Recognition of ApaG by an antibody variable fragment

The target was protein ApaG from Parvibaculum lavamentivorans: MYSAMTRSINILVEPTYLEDQSEPDQDYYVWAYHVTIENKGPETVRLRARYWKITDATGHVHEVRGPGVVGEQPLLRPGEKFEYTSGTPLGAPSGIMFGNYEMETAEGEKFEVDIPAFSLDSPHAKRMLH

The starting binder was an antibody Fv, with heavy (VH) and light (VL) variable domains: VH: QVQLQESGPGLVKPSETLSLTCTVSGFTNSNNLYHWVRQAPGKGLEWLGVIDISGWTWYNTPFTSRLTISVDTSKNQFSLKLSSVTAADTAVYYCARSEGGGFDHWGQGTLVTVSS VL: EIVLTQSPDFQSVTPKEKVTITCRASQSVFPELHWYQQKPDQSPKLLIKHASELVSGIPSRFSGSGSGTDFTLTINSLEAEDAATYYCQQIMNSPFTFGQGTKLEIK

Computed backbone of the complex, before any changes:
Amino acid sequence: MYSAMTRSINILVEPTYLEDQSEPDQDYYVWAYHVTIENKGPETVRLRARYWKITDATGHVHEVRGPGVVGEQPLLRPGEKFEYTSGTPLGAPSGIMFGNYEMETAEGEKFEVDIPAFSLDSPHAKRMLH
Amino acid sequence: QVQLQESGPGLVKPSETLSLTCTVSGFTNSNNLYHWVRQAPGKGLEWLGVIDISGWTWYNTPFTSRLTISVDTSKNQFSLKLSSVTAADTAVYYCARSEGGGFDHWGQGTLVTVSS
Amino acid sequence: EIVLTQSPDFQSVTPKEKVTITCRASQSVFPELHWYQQKPDQSPKLLIKHASELVSGIPSRFSGSGSGTDFTLTINSLEAEDAATYYCQQIMNSPFTFGQGTKLEIK
Repeated sequence: MYSAMTRSINILVEPTYLEDQSEPDQDYYVWAYHVTIENKGPETVRLRARYWKITDATGHVHEVRGPGVVGEQPLLRPGEKFEYTSGTPLGAPSGIMFGNYEMETAEGEKFEVDIPAFSLDSPHAKRMLH
Repeated sequence: QVQLQESGPGLVKPSETLSLTCTVSGFTNSNNLYHWVRQAPGKGLEWLGVIDISGWTWYNTPFTSRLTISVDTSKNQFSLKLSSVTAADTAVYYCARSEGGGFDHWGQGTLVTVSS
Repeated sequence: EIVLTQSPDFQSVTPKEKVTITCRASQSVFPELHWYQQKPDQSPKLLIKHASELVSGIPSRFSGSGSGTDFTLTINSLEAEDAATYYCQQIMNSPFTFGQGTKLEIK
């Protein structure tokens, strides 16, 4: 479980390796990640856009940028939360993800909320150092 | 049930502004997003941009300098303006609504021809 | 931008047969891939969302599968009214893009 808080907006991420959807023999590795977005502050905010950067163990980089999450722009009143699950494949047995969400207040003020950096780990990652 | 219908001139001269309106039967969910999509004759679908009822927009990058999407909630309408048109902008234009990412309701489409 | 390449471009099909249409993305789009049906002179109709979720009111002969970059729309027992052009769409990354389409005709 990875977490970060920005302006009282808490982001929790739980990555899970999907063995059933992965094909290690073909360098195809899949993770799900469950995201919880919780408004612990006094102001109502709406999620407007997301950015993700995914880097695999070979240094290959994939970026995601777009409006909303899972086709939605959730409105979060004080104390409310929104949860979703998405996924990503990699061409390597491990990697790192991080990013941000752009939020907007009812008054139209925009701010970024950090998504915690988290590792994408699998049982197929090789270890080379002592 | 939400219904969408496009309206506007079917013929626009080159270098002028294409202007279309989508009339929605009602804005019942503030989480819905409203899109413009076009289809050139014999070609595939091209997404142009999105708006919500607050006026928040996101445009397809090649169109950011020419495209304006706006909403008028008092008239149950959202609109498209595309400036400096050429023959390449000839297409059927659709408005559509999305909920949870799928574009689940579409207007019937309106053909706009750019010709002198 | 993410390119979606559908296969085949065109297929002439017999009623009651199984039809498979593929969509390959230039980058990962799972799970934000949707399928649409467009009949002549009509607007697109949403069939499948999020790769595999059948939309309410769509016949159960339609199904979707896939992950990452490779996706499939299946019609298990083709009906005459299924003659149409089919499009995949990704909304994972801006700009949202559609595949070039797959046209199905009845023999």

The site lay mainly on the target's strands and the loop containing Val70 to Gln73. From CDR-H2, heavy Asp52 formed a salt bridge with target Arg48 and heavy Ser54 a hydrogen bond to it, while heavy Trp56, heavy Trp58 and light Phe96 gathered around target Pro67. CDR-L3 hydrogen-bonded to the backbone of target Arg65, and CDR-L1 lay against target Val70, Ser86 and Pro89.

Binder residues are labelled heavy or light and numbered sequentially along each chain, not by an antibody scheme. All structures and outcomes were computed predictions, untested by experiment. Each candidate was made from, and compared with, the best design up to that point, called the parent sequence.

With heavy p.Trp56Tyr and light p.Phe30Trp, the first candidate ranked far below the parent sequence in predicted binding. The tyrosine stayed against target Arg48 and Gln73 and hydrogen-bonded to target Glu102, but no longer reached target Pro67. In CDR-L1, the tryptophan met target Val30 and Gly87, where phenylalanine had only grazed the surface. Heavy Gly101 lost its backbone hydrogen bond with target Gly71, and light Glu32 left target Val70. These losses along the loop may have outweighed the gains.

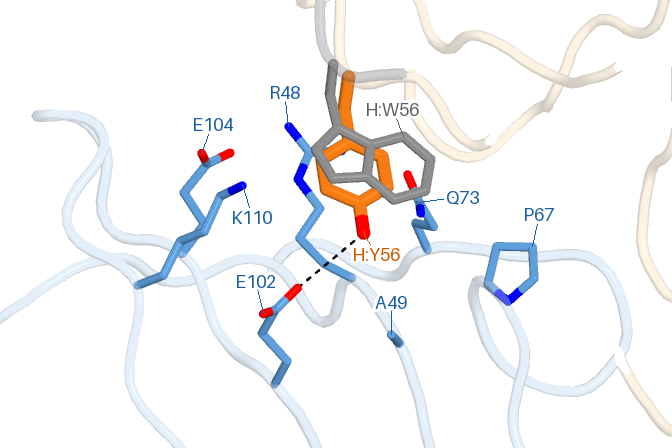
Heavy p.Trp56Tyr, with the old side chain in gray, the new in orange, and target residues including Arg48, Pro67 and Glu102 in blue. The close-ups each come from a single predicted structure, whose polar contacts are dashed; some don't hold up in repeat predictions, and the text doesn't count them.

The candidate carrying light p.Asn93Glu and p.Ser94Gly had a lower predicted affinity than the parent sequence. In CDR-L3, the glutamate rested against target Val64 and Arg65 but lacked the asparagine's hydrogen bond to the target backbone. The glycine preserved the serine's backbone bond with target Arg65. The missing bond or a more flexible loop could have been responsible.

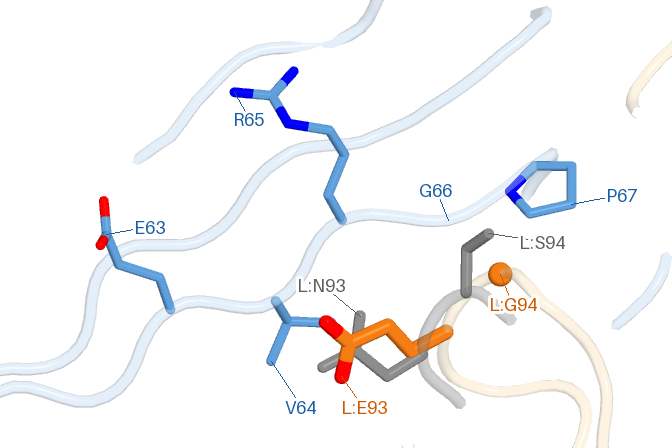
Light p.Asn93Glu and p.Ser94Gly beside target Glu63 to Pro67.

The computed outcome of heavy p.Trp56Tyr with light p.Asn93Asp was no real change in binding. The tyrosine again exchanged target Pro67 for Glu102, and the bond to target Gly71 was lost. Aspartate, which has the same reach as asparagine, kept the hydrogen bond to the backbone of target Arg65 and added contact with target Val64. The starting design remained the parent sequence.

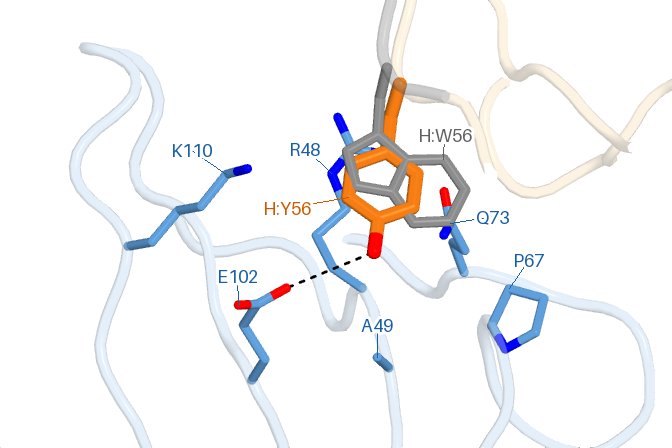
Heavy p.Trp56Tyr among target Arg48, Pro67, Gln73 and Glu102.

With heavy p.Trp56Gln and light p.His50Val, the binder was predicted to fall far below the parent sequence. The tryptophan had covered target Arg48, Pro67 and Gln73, whereas the CDR-L2 histidine had only brushed target Val70. The candidate could not be placed reliably on the target, so its contacts were unknown. Removal of the broad indole ring was a plausible cause, although the changes were not separated.

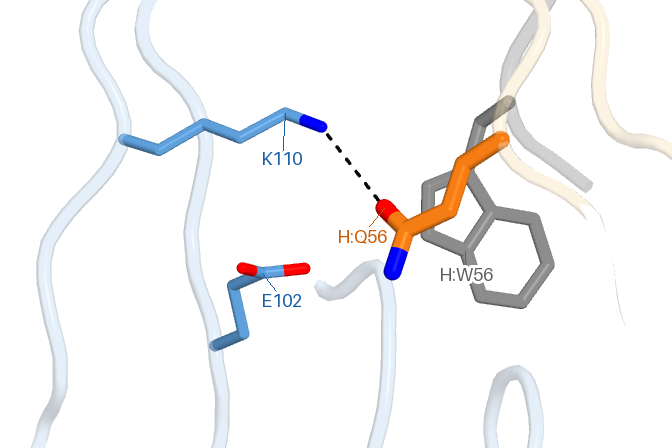
Heavy p.Trp56Gln near target Glu102 and Lys110, with the old binder superimposed on the new pose.

Modelled affinity was lower for heavy p.Asn31Ser with heavy p.Trp56Tyr than for the parent sequence. In CDR-H1, the shorter serine gave up the asparagine's hydrogen bond to target Arg46, although the backbone of heavy Ser30 gained one. The tyrosine behaved as before, and contacts with target Val70, Gly71 and Ser86 fell away, suggesting a poorer fit beyond the changed residues.

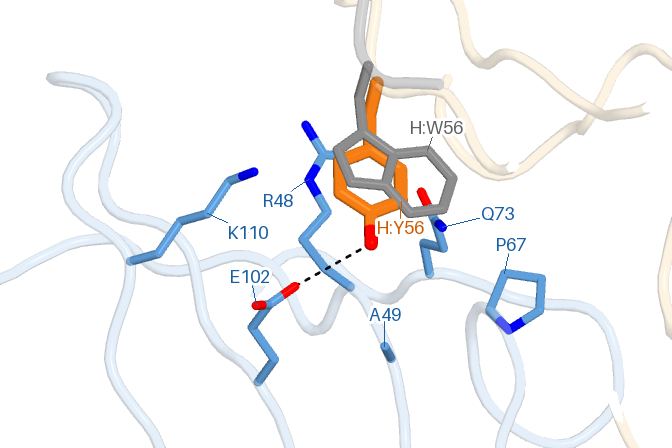
Heavy p.Trp56Tyr with target Arg48, Pro67, Gln73 and Glu102.

The predicted outcome of heavy p.Ser30Asp with light p.Asn93Asp was a gain in binding. Light Asp93 held the backbone of target Arg65 and touched target Val64, while light Ser67 gained a hydrogen bond to target Gln21. Heavy Asp30, like the serine before it, scarcely reached target Arg46, but opposite charges attract without close contact, which may have helped. Both changes entered the parent sequence.

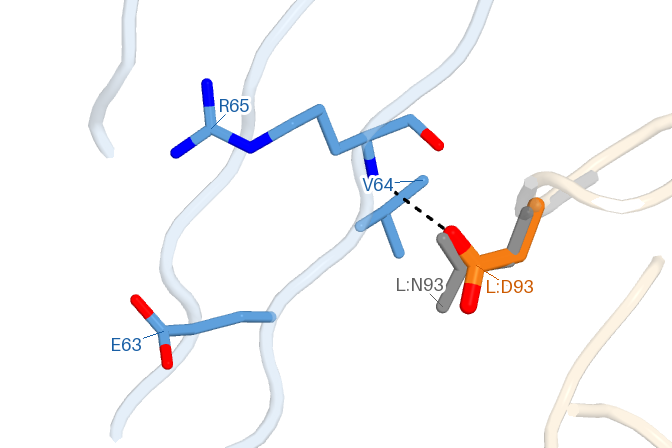
Light p.Asn93Asp beside target Glu63, Val64 and Arg65.

With the reversion light p.Asp93Asn, the binder ranked alongside the parent sequence in predicted binding. Asparagine made the aspartate's contacts and also bonded to the backbone of target Glu63, while the bond from light Ser67 to target Gln21 disappeared. Since this candidate differed from the start only by heavy Asp30, that residue probably accounted for most of the preceding gain. Light Asp93 was retained.

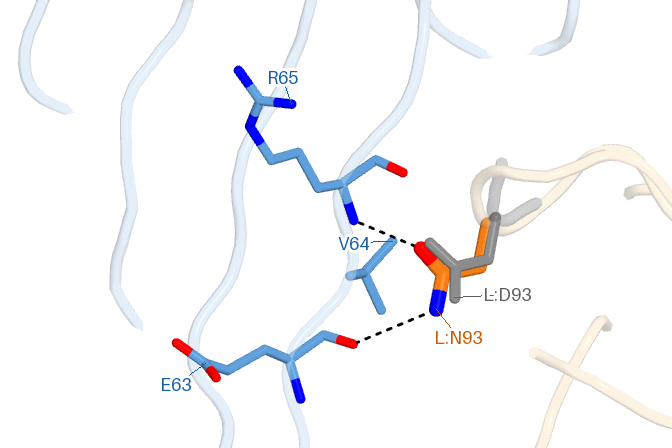
Light p.Asp93Asn beside target Glu63, Val64 and Arg65.

The light p.Phe30Trp candidate's expected affinity was higher than that of the parent sequence. Phenylalanine had only skimmed target Ser86 and Gly87, and the larger indole settled against both. Glycine leaves the backbone exposed, which may have suited a broad, flat ring in this background, although the same change had accompanied a large loss when paired with heavy p.Trp56Tyr. Light Trp30 was carried forward.

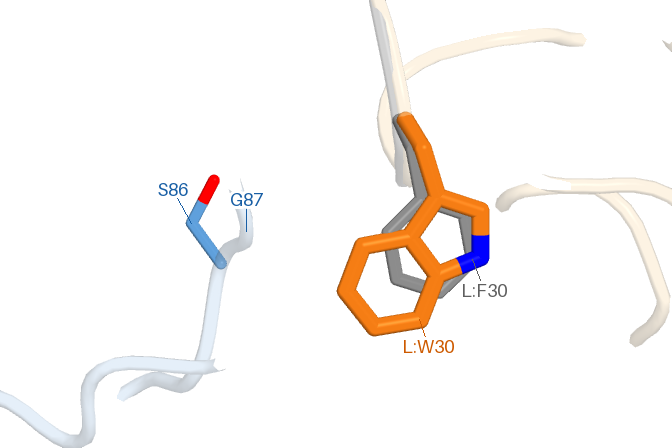
Light p.Phe30Trp at target Ser86 and Gly87.

The computed result of heavy p.Trp56Tyr alone was a loss of binding. The tyrosine once more bonded to target Glu102 and released target Pro67. Heavy Asp30 gained a salt bridge with target Arg46, but light Trp30 left target Ser86, light Met92 left target Val64, and the backbone bond of heavy Gly101 moved from target Gly71 to Val70. Here the new polar contacts apparently did not repay the lost packing.

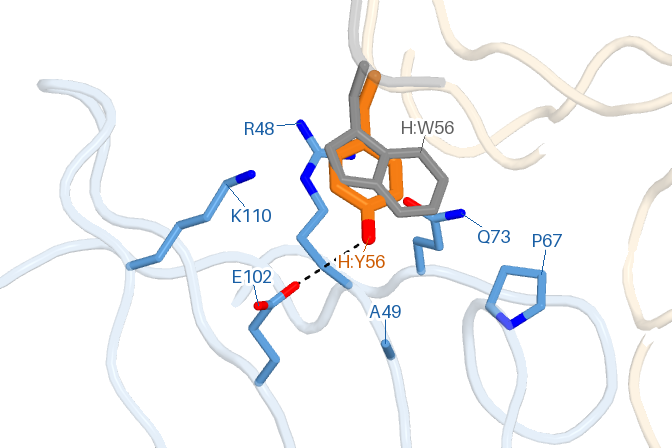
Heavy p.Trp56Tyr near target Arg48, Pro67 and Glu102.

With heavy p.Gly100Lys and light p.Glu32Asn, predicted binding fell far below that of the parent sequence. The CDR-H3 glycine had lain loosely along target Val70 to Glu72, and the lysine made only glancing contact with target Glu72, despite their opposite charges. The asparagine kept the glutamate's contact with target Val70 and bonded to target Ser86. Contacts with target Ala49, Gly71 and Pro89 were lost, hinting at a shift across the site that could not be assigned to either change.

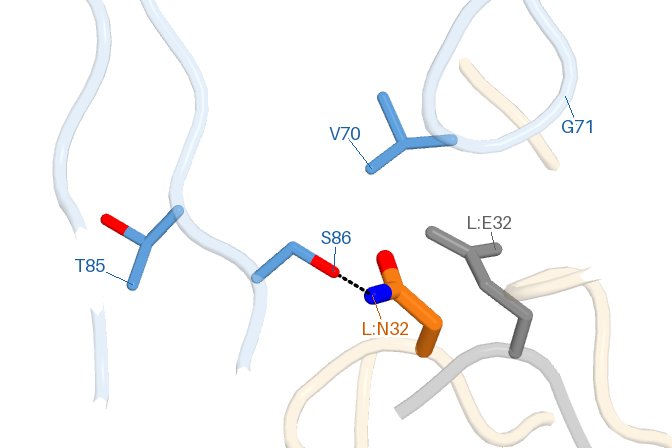
Light p.Glu32Asn with target Val70, Gly71, Thr85 and Ser86.

The heavy p.Asn29Ser candidate had about the same modelled affinity as the parent sequence. Neither side chain at this CDR-H1 position made a lasting contact with the target, which probably explained the tolerance. The change was not kept.

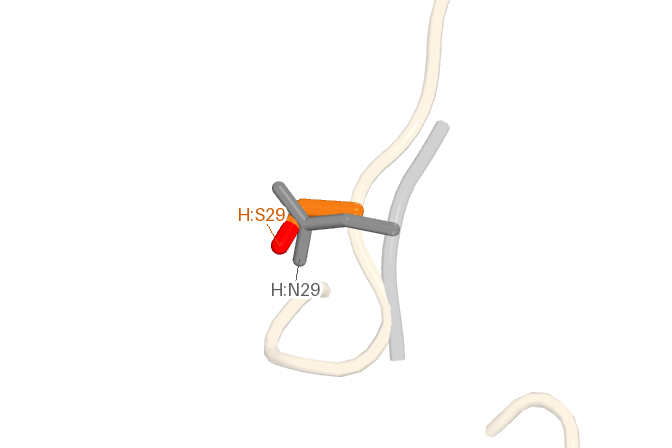
Heavy p.Asn29Ser, with no target residue near enough to be drawn.

The predicted outcome of light p.Phe96Trp was a probable loss of binding. Both rings at this CDR-L3 position rested on target Pro67, so the extra bulk found no new partner. Meanwhile heavy Leu33 parted from target Gln73 and light Trp30 from target Ser86, perhaps because the larger ring altered how the two domains sat on the target.

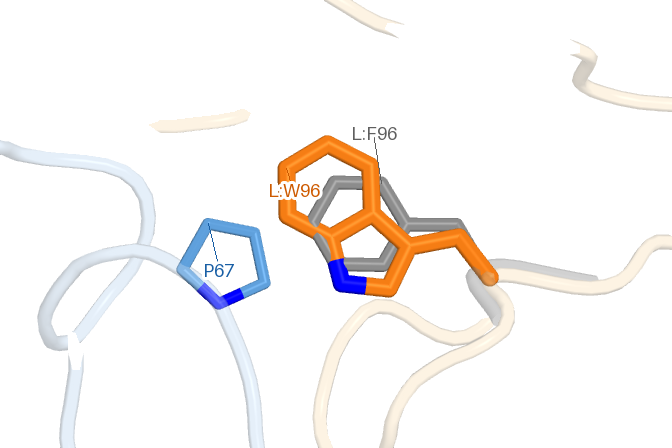
Light p.Phe96Trp against target Pro67.

With heavy p.Trp58Leu and light p.Phe96Ala, the candidate was predicted to bind far less well than the parent sequence. The tryptophan had spanned target Ala49 and Arg65 to Pro67, and the phenylalanine had met the same proline. No dependable binding geometry emerged without them. Aromatic faces stack well on proline, so the pair probably acted as an anchor, though their separate shares were unresolved.

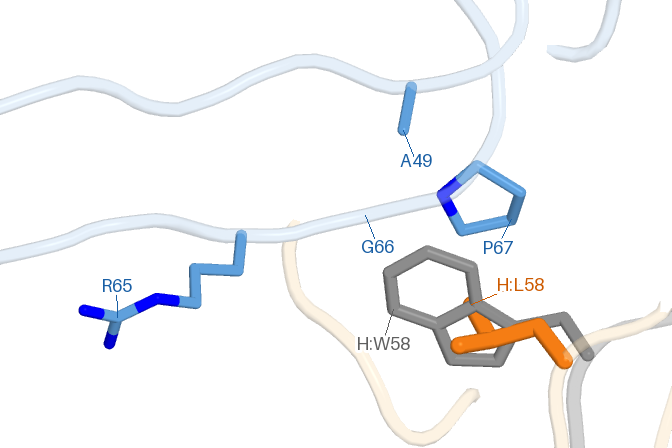
Heavy p.Trp58Leu with target Ala49, Arg65, Gly66 and Pro67.

Computed affinity for heavy p.Ser54Tyr with light p.Trp30Gln was far lower than for the parent sequence. The tyrosine lay against target Arg46 and forfeited the serine's hydrogen bond to target Arg48. The glutamine residue still touched target Gly87 and formed hydrogen bonds with target Gln21 and Ser86, but offered no aromatic face. The backbone bond to target Gly71 was also lost. Either change could have been costly.

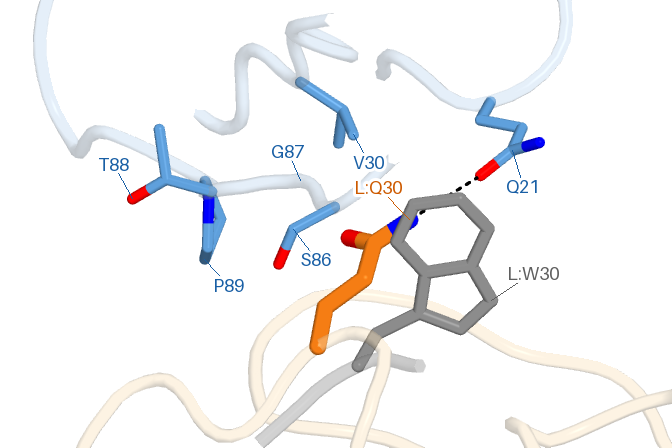
Light p.Trp30Gln among target Gln21, Val30, Ser86 and Gly87.

The predicted outcome of heavy p.Trp56Tyr with light p.Pro31Lys was a large gain in binding. The tyrosine left target Pro67 and Gln73, lay against target Arg48 and Lys110, and bonded to target Glu102. Light Pro31 had touched target Ser86, whereas the lysine found no steady partner. Its neighbour, light Trp30, now also reached target Leu18 and Ala32, and heavy Val50 met target Pro67. Because the tyrosine alone had been unfavorable in the same parent sequence, the difference lay with the replacement of proline, which may have freed CDR-L1 to seat its tryptophan more fully. Both changes were carried forward.

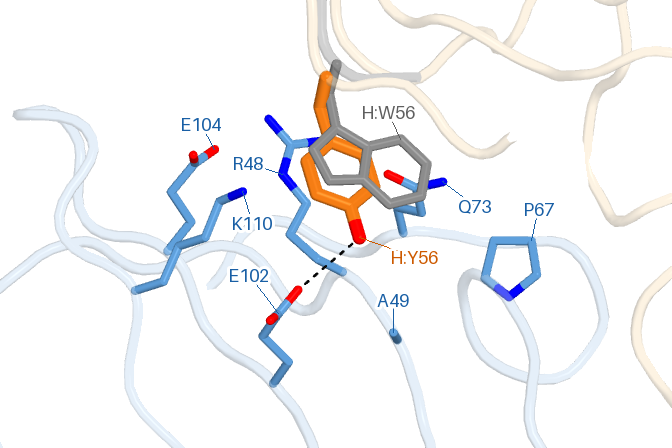
Heavy p.Trp56Tyr with target Arg48, Pro67, Glu102 and Lys110.

With heavy p.Gly100Lys and light p.Trp30Phe, the binder stood level with the parent sequence in predicted binding. The lysine lay against target Glu72, which the glycine had only grazed. The phenylalanine kept target Ser86 and Gly87 and added target Thr85, but lost target Leu18 and Ala32. The changes may have offset each other or both been neutral, and neither was kept.

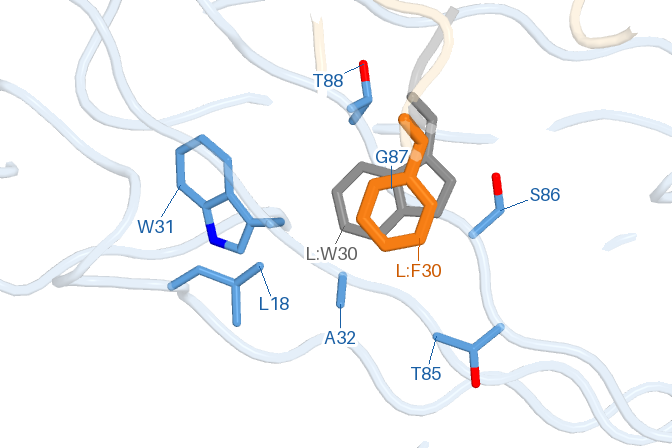
Light p.Trp30Phe among target Leu18, Ala32, Thr85, Ser86 and Gly87.

The best design overall carried heavy p.Ser30Asp and p.Trp56Tyr with light p.Phe30Trp, p.Pro31Lys and p.Asn93Asp. Its interface was modelled with confidence, and its predicted binding was far better than at the start. Its sequence was: VH: QVQLQESGPGLVKPSETLSLTCTVSGFTNDNNLYHWVRQAPGKGLEWLGVIDISGYTWYNTPFTSRLTISVDTSKNQFSLKLSSVTAADTAVYYCARSEGGGFDHWGQGTLVTVSS VL: EIVLTQSPDFQSVTPKEKVTITCRASQSVWKELHWYQQKPDQSPKLLIKHASELVSGIPSRFSGSGSGTDFTLTINSLEAEDAATYYCQQIMDSPFTFGQGTKLEIK

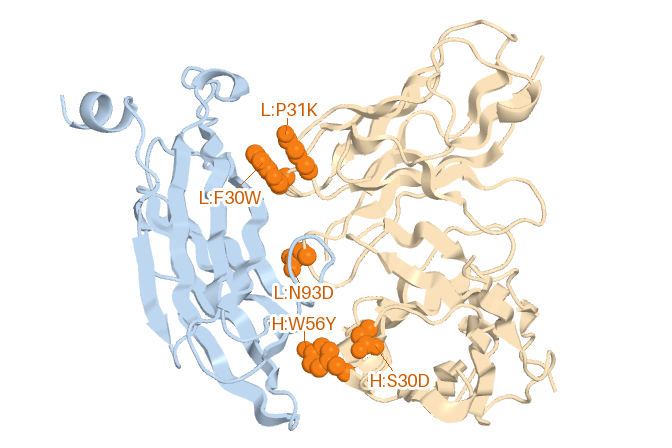
The final complex, with the target in pale blue, the binder in pale orange, and side chains that differ from the start as orange spheres.

The predictions favored a binder that met target Pro67 with the aromatic rings of heavy Trp58 and light Phe96, and held target Arg48 with the acidic heavy Asp52 and the small, polar heavy Ser54. Near target Arg46 they favored heavy Asn31 and probably an acid at heavy position 30. The backbone of target Arg65 was served by light Ser94 and by either aspartate or asparagine at light position 93. Over target Ser86 and Gly87, the preference was for an aromatic residue at light position 30, with tryptophan ahead in the only isolated comparison. Heavy position 56 also appeared to need a ring, but tyrosine there accompanied a gain only when lysine replaced light Pro31.

The predictions disfavored stripping the rings from around target Pro67 and probably enlarging light Phe96. On the weaker evidence of paired changes, they also argued against bulk at heavy position 54 with glutamine at light position 30, glutamate and glycine at light positions 93 and 94, and lysine at heavy position 100 with asparagine at light position 32. New hydrogen bonds were a poor guide to predicted affinity when existing contacts were lost elsewhere on the site.